The target was an XRE family transcriptional regulator from Burkholderiaceae, or possibly one domain of it. Its binding site centered on a helix near the C-terminus, with exposed leucines and a valine bordered by charged residues.

Target sequence: MLPTTRKKLRGKKEEIGAEYPLAIAMALKEELGGSRQTIKKLARWTGASERTVQNWLGGVRGPSGPHLVALAKHSPAVHFAYLSMTGRADGPTSDVNASVALLREALALLTACRLS

The starting design was a three-helix minibinder of 76 residues: HNNHNLSPGERAMARRIIRYIRRRSKKLIRLARKSKSPRKLRYALREAKRMRRDARKNPKAHRIFKRLVKELKKLV

Folding the sequences together gives this model.
């Protein structure tokens, strides 16, 4: 049974924004992992502190606009993650297979990566 | 039973991932209803069954994939 109740979920700007930090963390970990060498590499790419990078990898905080640009210049996975969040890369006009792939990736993160 | 290995931050992250899975699953159903490709529908059903199995340890995700399988079976 699909939900038909009117939406009463408002005032949740922080929770709506939380999808962005998760998407970036997933992209970074998939492409680069979460090692100390990865942290140093991301700090070098962006000019951000290592603490800031750790927050990105943990999904605690998303990169600022300038940091996102720097990440996307060096990381195709980050670029694709951003486009997927905007809805432009999911192909709603074209591709059942793309939606299956996105579900598989989300489930893999849920079950295999505990974000130790 | 109780999974005491998850911190509050991990629980919040899991909740966000499950919400994403729910929204994307509903979109997949809508796309599948518009699809005229039996091959794509059979593929989607096969993958949904695999995801249902893989999600069995997470009751909320498992329920979402169980519903997805049910809806896709109507279309194949």
């Amino acid at each position: 049974m699909l939900p038909t109740t009117r939406k009463k979920l408002r005032g949740k700007k922080e929770e709506i924004g939380a999808e962005y930090p998760l998407a970036i963390a997933m992209a970074l970990k998939e492409e680069l992992g979460g090692s100390r060498q990865t942290i140093k590499k991301l700090a070098r790419w962006t000019g951000a502190s290592e603490r800031t990078v750790q927050n990105w990898l943990g999904g605690v905080r998303g990169p600022s606009g300038p940091h996102l640009v720097a990440l996307a210049k060096h990381s195709p996975a980050v670029h694709f993650a951003y486009l997927s969040m905007t809805g432009r890369a999911d192909g709603p006009t074209s591709d059942v297979n793309a939606s299956v792939a996105l579900l598989r990736e989300a489930l893999a993160l849920l079950t295999a990566c505990r974000l130790s | 039973h109780n999974n005491h290995n998850l911190s509050p931050g991990e629980r919040a992250m899991a909740r966000r991932i499950i919400r994403y899975i729910r929204r994307r699953s509903k979109k997949l159903i809508r796309l599948a209803r518009k699809s005229k490709s039996p091959r794509k529908l059979r593929y989607a059903l096969r993958e949904a069954k695999r995801m249902r199995r893989d999600a069995r340890k997470n009751p909320k995700a498992h329920r979402i994939f169980k519903r997805l399988v049910k809806e896709l079976k109507k279309l194949v």

All structures and changes in binding described here came from computation, not from experiment. Each mutant was built on the best design so far, called the reference, and compared with it.

## Mutant 1: Tyr20Phe

Tyr20, in the binder's first helix, rested against target Ala106. With Tyr20Phe, the binder was predicted to perform like the reference. Phenylalanine touched target Phe80, Leu83, Leu102 and Ala106, suggesting that a ring suited this nonpolar patch with or without a hydroxyl.

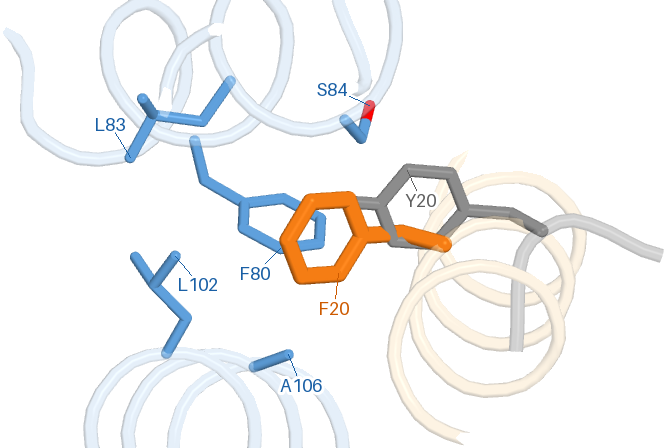
Tyr20Phe, with the old side chain in gray, the new one in orange, and target Phe80, Leu83, Ser84, Leu102 and Ala106 in blue. Throughout, dashed lines are the polar contacts of just the one model drawn; only those that persist from model to model count as bonds in the text.

## Mutant 2: Arg19Lys

Next door, binder Arg19 had no lasting contact with the target. The predicted outcome of Arg19Lys was essentially no change. Lysine kept the positive charge and also stayed clear of the interface.

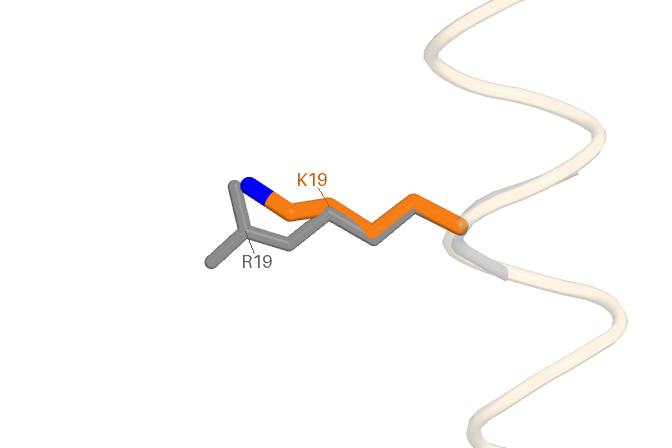
Arg19Lys, with no target residue near enough to draw.

## Mutant 3: Asn58Val

Asn58, in the loop after the binder's second helix, leaned on target Leu110. Engineered into the reference, Asn58Val preserved modelled binding. The pose shifted and valine only grazed Leu110, so close packing here seemed dispensable.

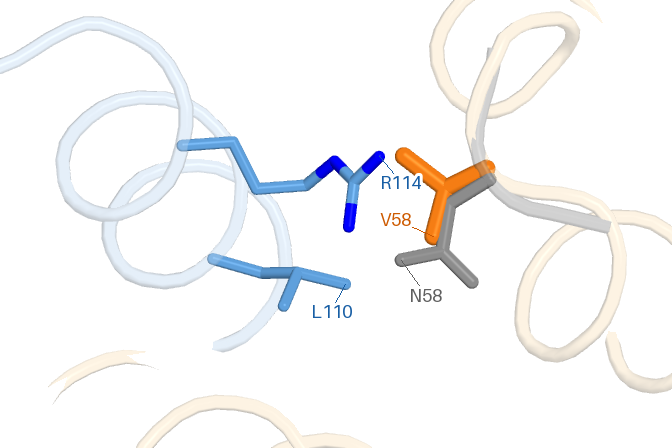
Asn58Val beside target Leu110 and Arg114.

## Mutant 4: Met51Val

Met51 reached from the binder's second helix to target Leu103, Arg104 and Leu107. The expectation for Met51Val was weaker binding. The mutant could not be placed on the target with confidence. Valine is shorter and branches near the backbone, so it probably could not fill the space that flexible methionine had occupied.

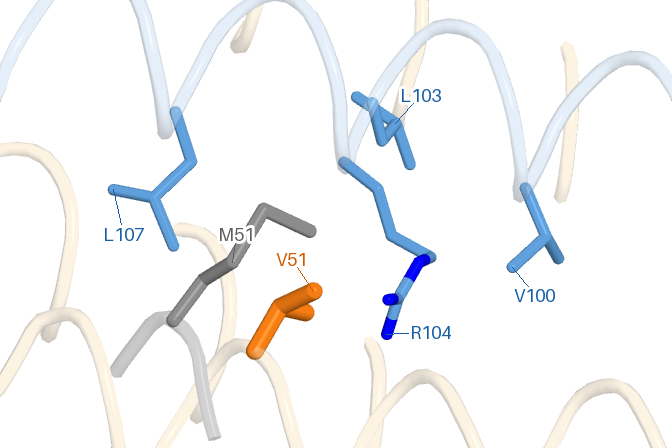
Met51Val with target Val100, Leu103, Arg104 and Leu107.

## Mutant 5: Ile18Met

In the first helix, binder Ile18 lay against target Leu110. Carrying Ile18Met, the binder roughly matched the reference in the prediction. Methionine met the same leucine, which apparently accepted either nonpolar shape.

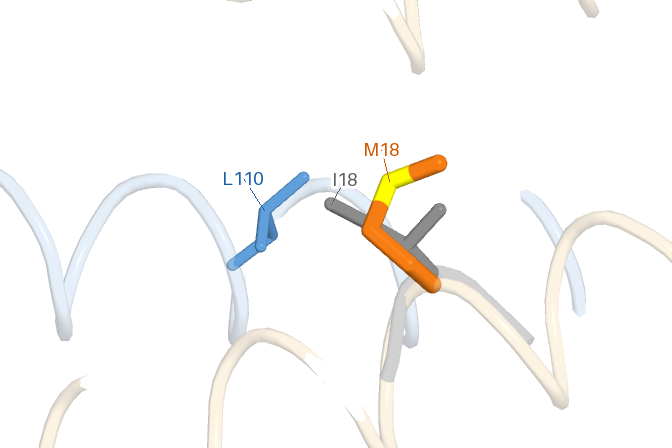
Ile18Met next to target Leu110.

## Mutant 6: Ala44Phe

Ala44, in the binder's second helix, just brushed target Val96 and Val100. For engagement of the target, the computed result of Ala44Phe was a large loss. No reliable pose emerged. The likely trouble was crowding, with a bulky ring forced into a gap suited to a methyl group.

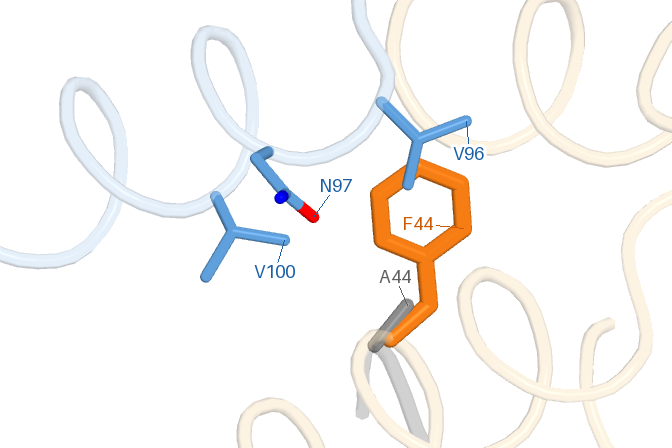
Ala44Phe overlaid on the earlier pose, with target Val96, Asn97 and Val100.

## Mutant 7: Asp54Gln

Further along that helix, binder Asp54 skimmed target Leu107 and Thr111. Introducing Asp54Gln left predicted binding about where it was. Glutamine made only glancing contact with Leu107, and the acid seemed to matter little in this pose.

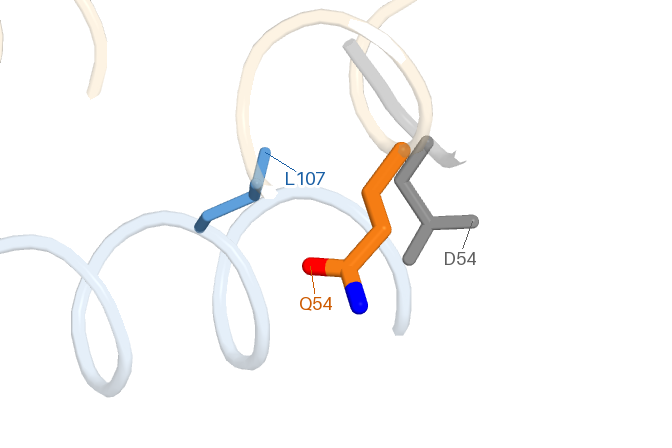
Asp54Gln near target Leu107.

## Mutant 8: Tyr43Ile

Tyr43, also in the binder's second helix, covered target Asn97 and Val100. Tyr43Ile was expected to leave binding much the same. Isoleucine made no persistent target contact, implying that the ring's packing had contributed little.

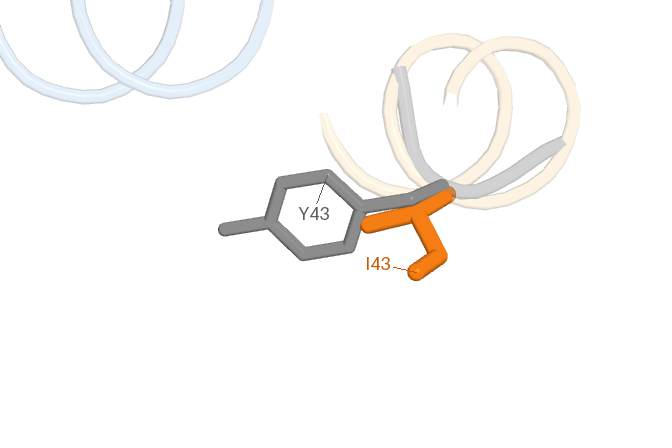
Tyr43Ile, with no target residue within drawing range.

## Mutant 9: Arg67Glu

Arg67, in the binder's third helix, had no regular partner on the target. With the charge reversed by Arg67Glu, the binder was modelled to do about as well as the reference. Glutamate found no partner either, which probably explained the tolerance.

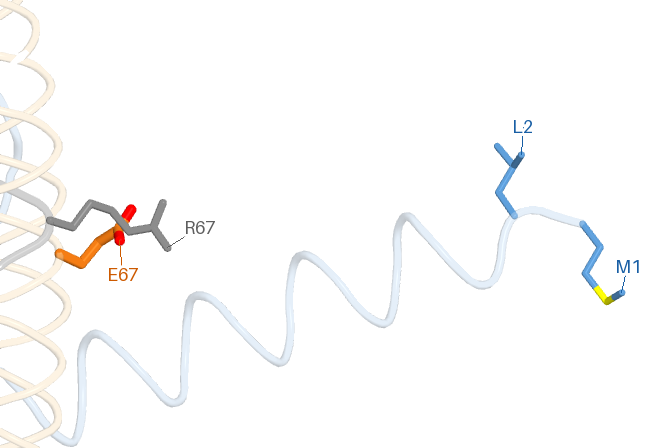
Arg67Glu with target Met1 and Leu2.

## Mutant 10: Asn58Tyr

Asn58Tyr put a ring in place of the binder's loop asparagine, which had touched target Leu110. The predicted effect was negligible. Tyrosine reached target Leu110, Thr111 and Leu115. As the pose shifted, binder Met13 met target Pro76 and Cys113, and binder Arg16 met target Glu31. The contacts did not explain why this broader interface brought no gain.

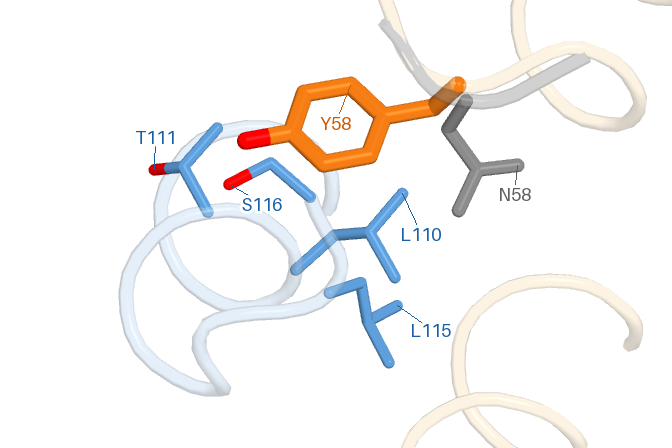
Asn58Tyr with target Leu110, Thr111, Leu115 and Ser116.

## Mutant 11: Arg24Gln

Arg24, in the binder's first helix, stretched across target Asp90, Ser99, Leu102 and Leu103. Built into the reference, Arg24Gln maintained computed binding. Glutamine kept only the Leu103 contact, so arginine's reach and charge appeared to offer little net benefit.

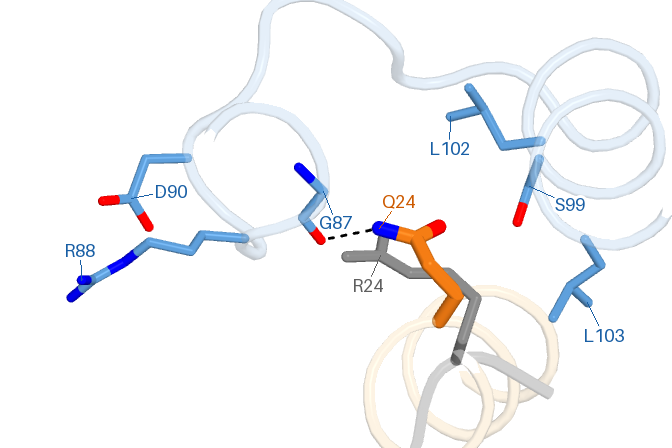
Arg24Gln among target Asp90, Ser99, Leu102 and Leu103.

## Mutant 12: Arg24Ala

Arg24Ala trimmed the same arginine, with its contacts to target Asp90, Ser99, Leu102 and Leu103, to a methyl group. The forecast was that binding would stay about level. Alanine still touched Leu103, and binder Met13 picked up target Cys113. Perhaps the lost packing was offset by no longer holding a charge against leucines.

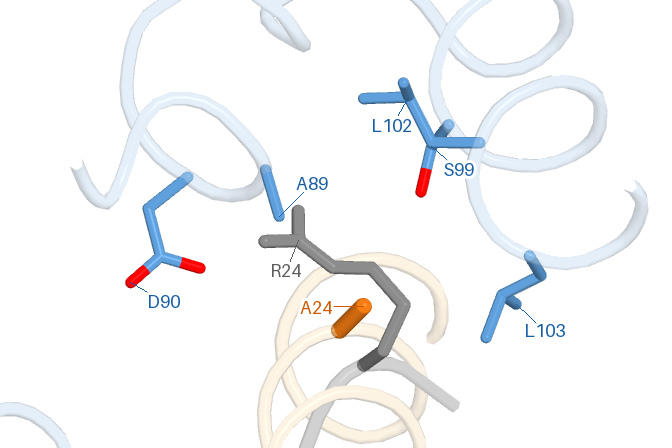
Arg24Ala with target Ala89, Asp90, Ser99, Leu102 and Leu103.

## Mutant 13: Phe65Leu

From the third helix, binder Phe65 pressed on target Leu103 and Leu107. The Phe65Leu mutant was predicted to be on a par with the reference. Leucine scarcely reached either residue, but the pose moved and binder Met13 found target Pro76, which may have compensated.

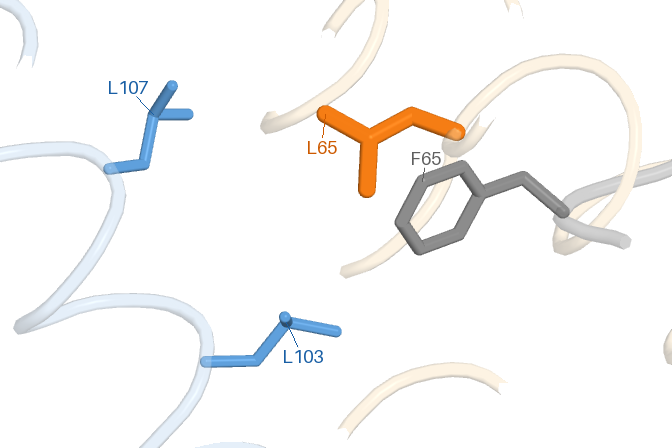
Phe65Leu facing target Leu103 and Leu107.

## Mutant 14: Glu47Arg

Glu47, in the binder's second helix, touched target Val100 and formed a salt bridge with target Arg104. The modelled outcome of Glu47Arg was no appreciable change. Arginine kept Val100 but lost the bridge, and a shifted pose brought binder Arg23 against target Glu30. The bridge was apparently replaceable.

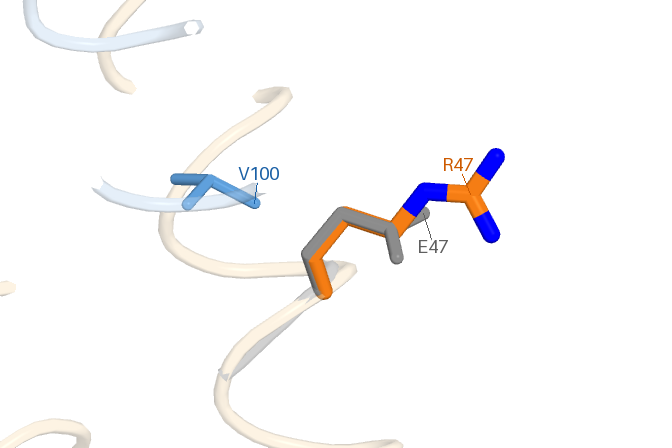
Glu47Arg beside target Val100.

## Mutant 15: Arg24Val

Arg24Val placed a compact, branched side chain where binder Arg24 had spanned target Asp90, Ser99, Leu102 and Leu103. Engineered into the reference, it greatly tightened predicted binding, and this mutant became the new reference.

Valine nestled against target Ala89, Ser99, Leu102 and Leu103. The pose shifted, bringing binder Met13 onto target Ala77 and Cys113 and binder Arg16 onto target Met26, while binder Ala55 left target Leu107. The pocket seemed to favor nonpolar bulk of the right size: arginine and glutamine were probably too long and polar, and alanine too small to fill it.

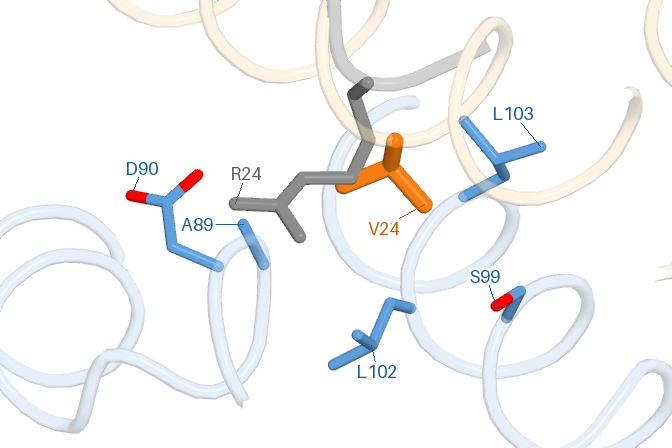
Arg24Val with target Ala89, Asp90, Ser99, Leu102 and Leu103.

## Mutant 16: Glu10Gln

Early in the first helix, binder Glu10 lightly touched target Glu30, Glu31, Cys113 and Ser116. Added to the Val24 reference, Glu10Gln was expected to strengthen binding, and it too was carried forward.

The backbone of Gln10 formed a hydrogen bond with that of target Glu30. Removing a negative charge beside the target's glutamates plausibly eased repulsion and let the chains approach. Elsewhere, binder Lys27 hydrogen-bonded to the backbone of target Ala89, binder Asp54 formed a salt bridge with target Arg104, and binder Ala55 regained target Leu107.

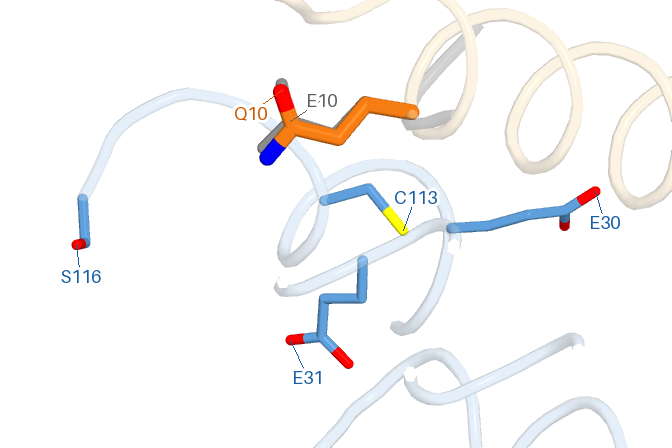
Glu10Gln near target Glu30, Glu31, Cys113 and Ser116.

## Mutant 17: Tyr20Asn

In the reference carrying Gln10 and Val24, binder Tyr20 lay against target Phe80, Leu83, Ala89 and Ala106. With Tyr20Asn, the binder was predicted to fall far short of the reference, so tyrosine stayed.

Asparagine kept Ala89 and hydrogen-bonded to the backbone of target Ser84, but lost the other packing. Binder Met13 moved from target Ala77 to Ala23 and Met26, while binder Arg16 traded target Met26 and Glu30 for a salt bridge with Glu19. Since phenylalanine had been tolerated in the starting design, the loss of a large nonpolar ring was the likely cause.

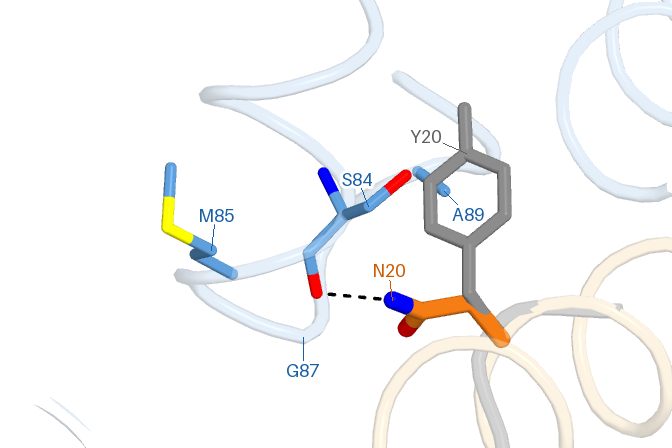
Tyr20Asn with target Ser84, Met85, Gly87 and Ala89.

## What this target wants

The best design combined Arg24Val and Glu10Gln. It was predicted to bind far better than the starting design, with a confidently modelled interface.

Final sequence: HNNHNLSPGQRAMARRIIRYIRRVSKKLIRLARKSKSPRKLRYALREAKRMRRDARKNPKAHRIFKRLVKELKKLV

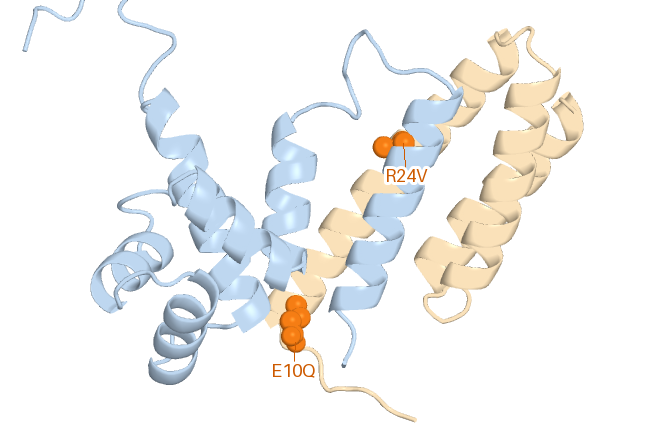
The final complex, with the target in pale blue, the binder in pale orange and the side chains changed from the start as orange spheres.

The predictions favored a nonpolar face along the target helix from Val96 to Leu110. Binder Ile17, Ile21 and Leu28 formed part of that face, though none was varied. The clearest preferences on the binder were valine at 24 against target Leu102 and Leu103, an aromatic ring at 20 over target Phe80 and Leu83, and a long nonpolar side chain such as methionine at 51, reaching target Leu103 and Leu107.

Around this core, the predictions preferred neutral glutamine to glutamate at binder position 10, near target Glu30 and Glu31. Salt bridges to target Glu30, Asp90, Asp95 and Arg104 lined the final interface, but their individual value remained uncertain. Binder positions 18, 19, 43, 47, 54, 58, 65 and 67 tolerated the substitutions tried in the starting design.

The predictions argued against a bulky ring at binder position 44, a short branched residue at 51, and a small polar one at 20.